A serine at the start of a helix, flanked by an aspartate and a leucine, marked the binding site on the target, a carrier domain-containing protein from Pseudomonadota.

Target sequence: MTMRQTIKSFICEELLADDIAVSDLEDDYDLLRNGVVDSLSLVRLVAWTGEAYGVPINEIEIAPEDLATVAKIEGFIERHSSVPA

The binder was a nanobody (VHH) with this starting sequence: QVQLQESGGGLVQAGGSLRLSCTTSGFTSDSDILSWFRQAPGEEREFVGAINWSGTRTDYADSVKGRFTISRDNAKNTFYLQMNSLKTEDTAVYYCAKLLLGDYDSGRPGFLYWGQGTQVTVSS

Predicted starting complex, target first:
């Protein structure tokens, strides 16, 4: 399962209660602007990136714009989840 | 310039209760989300719960539901975590956080802000 498929599954299953199918959620669909993910759900998404991918959420600046689409969430995770020693 | 300051942490025996406070300063908005996280040594920072500005919606991690309650006093710019029936696994540094939701259409960015943390230690 790709990272994008995993992100879509979390959003659809945990945040949207399966109101939108994974296959229907496009990578560039703006979740925040369209009101699909609310601000409480955004906090859950941030926490999930730390749990699932080791994003150091306590050490980085997190802007909601960086999490607005599946593609942006993937890029956010890729930038922060593998910290070279 | 959003700032958050936690207080009320300490040492408590299992089964006991503790109330944490978080005082906020800086710009505020009706769309702000206030939340509590915690981090035990060697673990990732864990979501505990969140509350919206009006106090009409709350959300809690499954591990604390029924034991922890978040409330807020907007006149005092303070929100609280009431922790009851504490267990040794609740031992952690507790952080308050504020999600300042920006205005996407106007281009004003939002940010997630963190406090400095307060230690809660639950002894058996």
């Amino acid at each position: 399962m790709t990272m994008r498929q995993t992100i879509k599954s979390f959003i659809c299953e945990e945040l949207l209660a399966d109101d939108i199918a994974v296959s229907d959620l496009e990578d560039d669909y703006d979740l925040l602007r369209n009101g699909v993910v609310d601000s409480l759900s955004l906090v859950r998404l941030v926490a999930w990136t730390g749990e699932a991918y080791g994003v150091p959420i306590n050490e980085i600046e997190i802007a909601p714009e960086d999490l607005a689409t599946v593609a942006k969430i993937e890029g956010f995770i890729e930038r922060h989840s593998s910290v070279p020693a | 310039q959003v700032q958050l300051q936690e207080s009320g942490g300490g040492l408590v025996q299992a089964g006991g209760s503790l109330r944490l406070s978080c005082t906020t300063s800086g710009f505020t908005s009706d769309s702000d989300i206030l939340s509590w996280f915690r981090q035990a040594p060697g673990e990732e920072r864990e979501f505990v719960g969140a509350i919206n500005w009006s106090g009409t919606r709350t959300d809690y991690a499954d591990s604390v539901k029924g034991r922890f309650t978040i409330s807020r006093d907007n006149a005092k710019n303070t929100f609280y975590l009431q922790m009851n029936s504490l267990k040794t696994e609740d031992t952690a540094v507790y952080y308050c956080a504020k999600l300042l939701l920006g205005d996407y259409d106007s281009g004003r960015p939002g940010f997630l802000y963190w406090g400095q943390g307060t230690q809660v230690t639950v002894s058996s």

All structures and binding effects were computed, not measured, and however plausible they remain predictions. Residues are numbered sequentially along each chain, not by an antibody scheme.

In the starting model, that serine, S39, and the target's nearby L40, L42, V43 and A47 were covered by binder residues I33, F37, F47 and L99. The binder's R45, L112 and W114 held a target loop containing I57, N58 and I62, while its R57, D59 and D105 formed salt bridges with target D38, R44 and R33, respectively. Each round compared a binder mutation with the reference, meaning the best design up to that point.

Round 1 introduced Y104F in CDR3, removing the hydroxyl from a tyrosine that rested against target R33 and E65. The variant was predicted to bind about as well as the reference and was not kept. The phenylalanine touched the same residues, which suggested that the hydroxyl contributed little. Elsewhere, binder F37 lost contact with target I57.

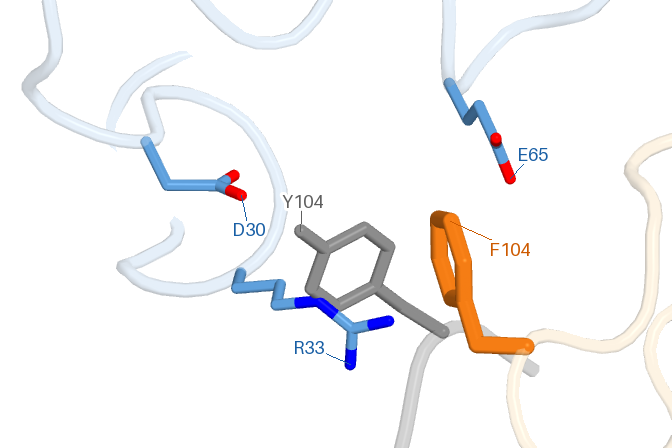
Y104F near target D30, R33 and E65, with the old side chain in gray, the new one in orange and target residues in blue. Here and below, any dashes link polar atoms that lie close in one sampled model; the text counts only contacts that most of the models share.

Round 2 tested I33L in CDR1, where the isoleucine lay against target S39, L40 and V43. In terms of predicted binding, the variant was unchanged, and isoleucine stayed. Leucine reached the same residues, so this largely nonpolar patch appeared to accept either branching pattern.

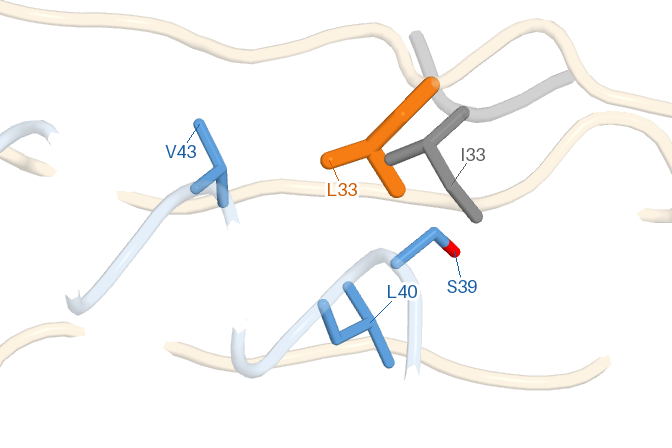
I33L with target S39, L40 and V43.

Round 3 made D105W in CDR3, putting a large aromatic group in place of the aspartate that paired with target R33. Predicted affinity showed no departure from the reference, which was retained. The tryptophan lay against R33, and binder R57 lost its contact with target L40. An indole ring can interact favorably with arginine, which may have offset the missing salt bridge.

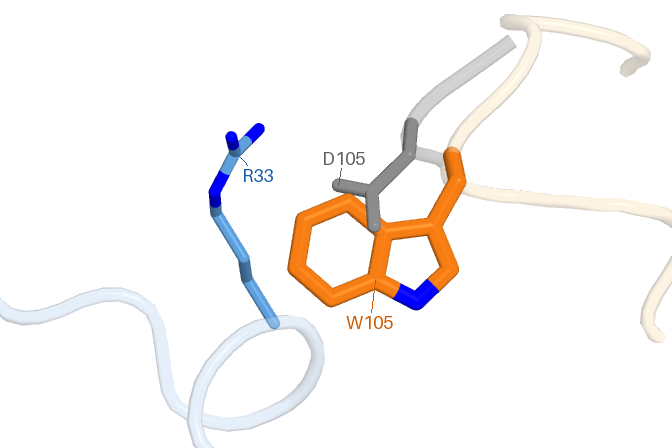
D105W beside target R33.

Round 4 examined R57K in CDR2, replacing an arginine that paired with target D38 and leaned on L40. The mutation left modelled binding level with the reference and was set aside. Lysine preserved both interactions, probably because it too carries a positive charge at the end of a long aliphatic chain.

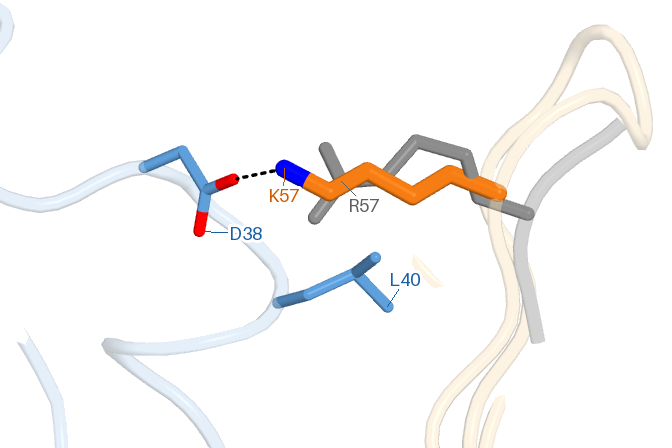
R57K with target D38 and L40.

In round 5, I51V shortened a CDR2 side chain that had no persistent contact with the target. The computed outcome was neutral for binding, and the reference stood. Valine was likewise out of contact, as might be expected for a small change away from the interface. Binder R57 again ceased to touch target L40, at no apparent cost.

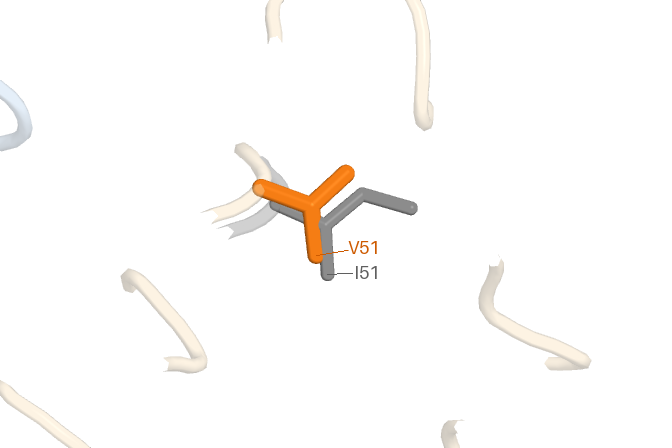
I51V, with no target residue near enough to be shown.

Round 6 introduced A50W in CDR2, where the alanine only grazed target L40. The variant was predicted to bind less strongly than the reference and was discarded. Its placement on the target could not be modelled reliably, so no new contacts could be assigned. One possible explanation was that the space beside L40 accommodated a methyl group but not an indole ring.

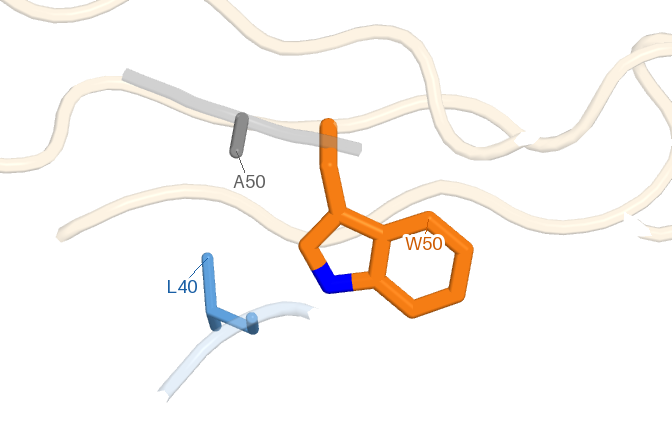
A50W near target L40.

Round 7 returned to the aspartate paired with target R33, this time with D105S. Predicted binding was unchanged, and aspartate was retained. The serine made only marginal contact with R33, while binder Y104 gained a contact with target P64. Together with the tryptophan result, this suggested that the salt bridge at binder position 105 was dispensable.

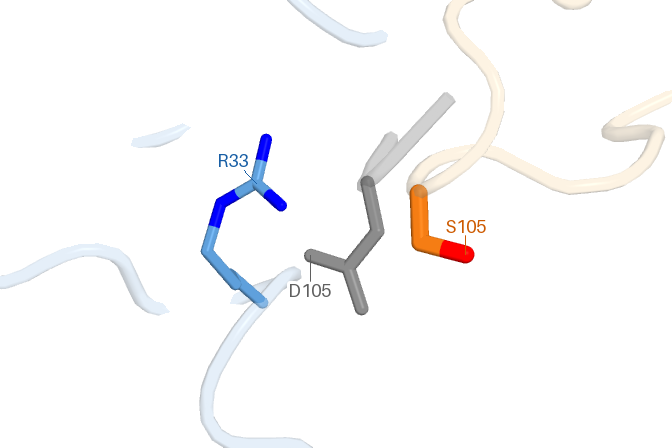
D105S beside target R33.

Round 8 tested D59T in CDR2, exchanging the acidic partner of target R44 for a small neutral residue. Computed affinity stayed close to that of the reference, and the mutation was not adopted. Threonine rested against target L40 and R44, and this packing may have compensated for the lost charge pair.

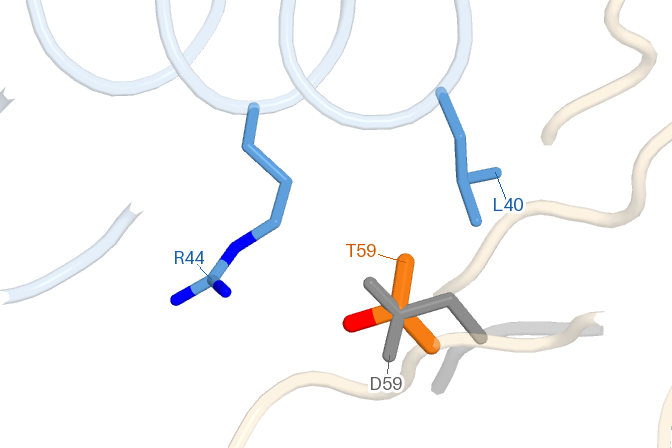
D59T with target L40 and R44.

In round 9, L101K placed a charge in CDR3 where leucine had contacted target P64. Modelled binding was flat relative to the reference, so leucine stayed. The lysine gave up P64 and merely brushed target S39, which implied that the contact with the proline was not essential at this position.

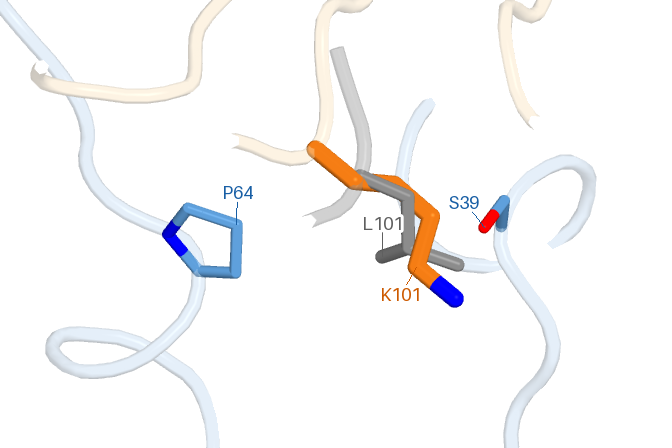
L101K with target S39 and P64.

Round 10 made L100E at the adjacent CDR3 position, whose leucine had no lasting contact with the target. The computed outcome was positive for binding, and this variant became the reference. The glutamate only skimmed target P64, so its contacts did not explain the gain. Replacing an unengaged hydrophobic side chain with a polar one may have favored a suitable loop conformation.

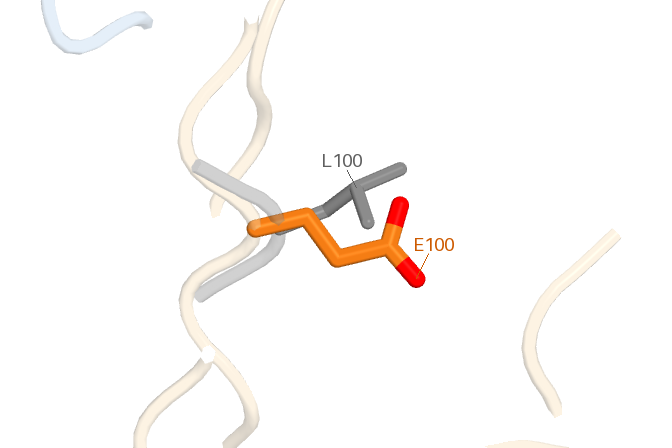
L100E, with no target residue within drawing distance.

Round 11 added R108E to the L100E design, reversing the charge of a CDR3 residue that did not consistently reach the target. The variant was expected to bind about as well as the reference and was not carried forward. Glutamate made no stable contact either, and the sign of the charge here seemed to matter little.

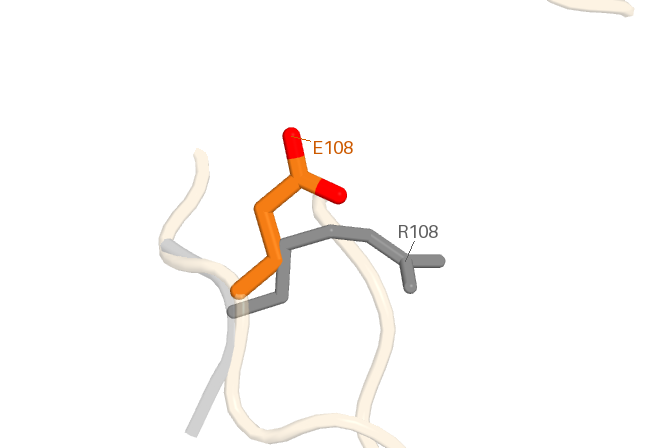
R108E, with no target residue close enough to appear.

Round 12 examined D59K. In the current reference, the aspartate touched target L40 as well as pairing with R44. Predicted binding was impaired, and the mutation was rejected. Lysine kept the L40 contact but lost the salt bridge, and its positive charge was probably unfavorable near R44. Elsewhere, binder S31 lost a backbone hydrogen bond to target S39, and binder R45 and L99 lost contact with target I57 and S39, respectively.

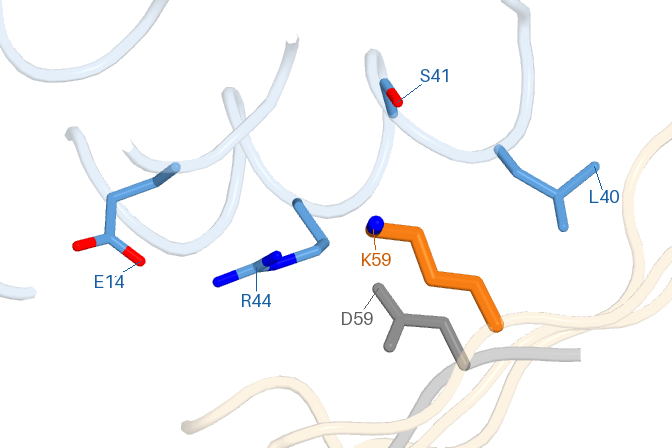
D59K with target E14, L40, S41 and R44.

Round 13 tested D59W, replacing the same aspartate beside target L40 and R44. Predicted affinity declined from the reference, and aspartate again stayed. Tryptophan touched L40 but did not engage R44. Because threonine had been tolerated, albeit before L100E was added, loss of the salt bridge alone seemed an insufficient explanation. More likely, the position suited a short side chain that could sit next to R44 without crowding or repelling it.

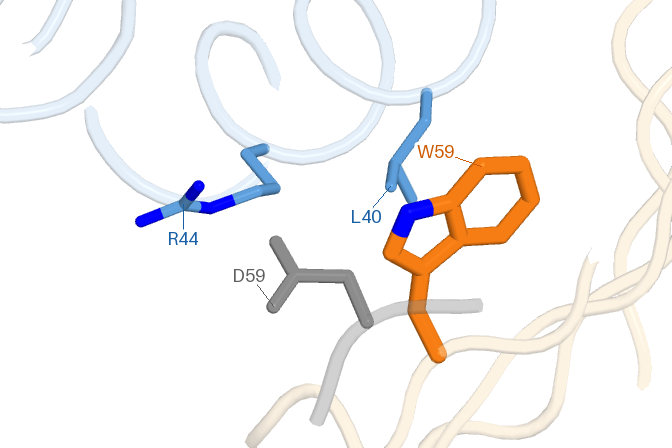
D59W with target L40 and R44.

In round 14, L99E put a carboxylate in place of the CDR3 leucine that covered target S39, L42 and V43. The mutation left computed binding level with the reference and was not kept. Glutamate still touched S39 and V43 but no longer reached L42. Binder F47 gained a backbone hydrogen bond to target E51, and binder Y104 met target P64. Meanwhile, the hydrogen bonds from binder S31 to target S39 and from binder L112 to target I62 disappeared, as did the contact between binder R45 and target I57. These gains and losses may have roughly cancelled.

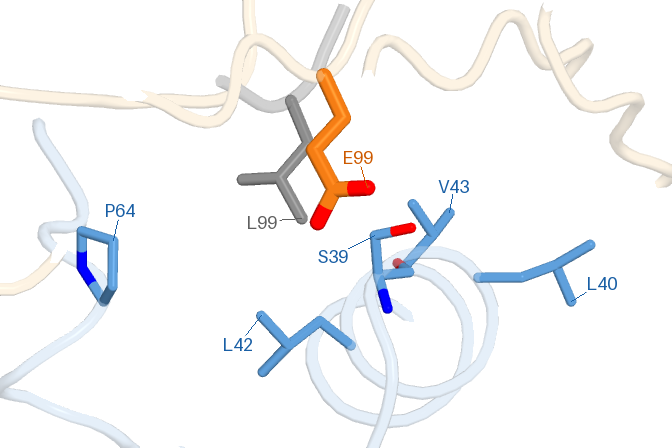
L99E with target S39, L40, L42, V43 and P64.

Round 15 introduced S31R in CDR1, at the serine that formed a backbone hydrogen bond to target S39. The computed effect on binding was positive, and S31R joined L100E in the reference. Arginine kept the same hydrogen bond and added no other contact, leaving the gain without a direct structural explanation. Longer-range attraction to the acidic target was one possibility.

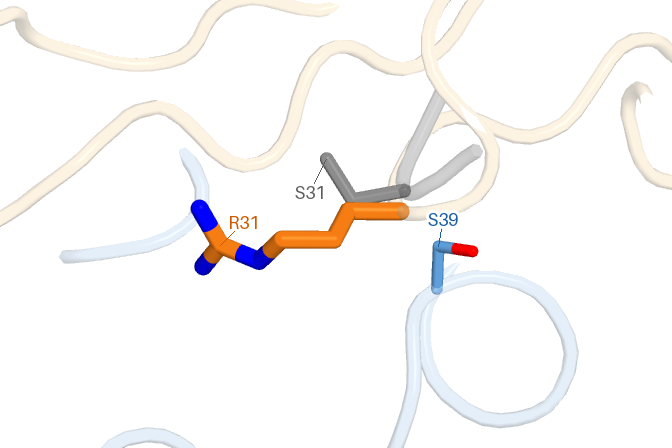
S31R beside target S39.

Round 16 made Y104L in CDR3, where the tyrosine of the current reference lay against target R33. The variant was predicted to bind more strongly than the reference and replaced it. Leucine contacted both target L32 and R33 and formed a backbone hydrogen bond to R33. Since phenylalanine had made no difference in the starting design, the benefit probably came from exchanging the ring for a smaller, branched side chain that let the loop settle closer.

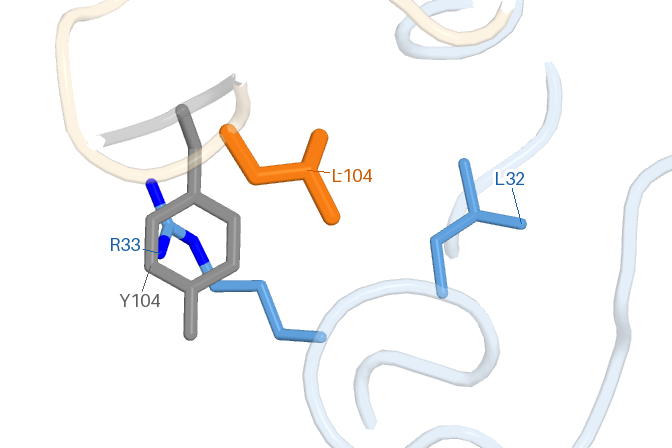
Y104L with target L32 and R33.

The best design overall was S31R/L100E/Y104L. It was predicted to bind far better than the starting nanobody, although confidence in its modelled interface was moderate.

Final sequence: QVQLQESGGGLVQAGGSLRLSCTTSGFTSDRDILSWFRQAPGEEREFVGAINWSGTRTDYADSVKGRFTISRDNAKNTFYLQMNSLKTEDTAVYYCAKLELGDLDSGRPGFLYWGQGTQVTVSS

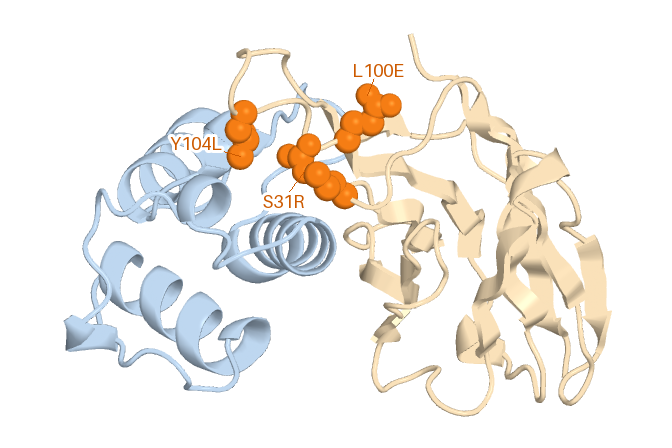
The final complex, with the target in pale blue, the binder in pale orange and the S31R/L100E/Y104L side chains as orange spheres.

Taken together, the predictions favored a binder that covered the target helix from S39 to A47 with nonpolar side chains at positions 33, 37, 47 and 99, although position 99 also tolerated glutamate. Binder R45, F111, L112 and W114 held the target loop from I57 to I62, partly through hydrogen bonds to its backbone, but these positions were not varied. Around this core, the models accepted arginine or lysine at binder position 57, facing target D38, and preferred a short residue, aspartate or threonine, at position 59, facing target R44. Position 105 accepted acidic, small polar and aromatic side chains alike.

The predicted gains came from leucine at binder position 104, against target L32 and R33, and from glutamate at 100 and arginine at 31, whose benefits were not evident from their contacts. The choices to avoid, according to the predictions, were tryptophan at binder position 50 or 59, where bulk near target L40 appeared to fit poorly, and lysine at 59, which brought a positive charge toward target R44.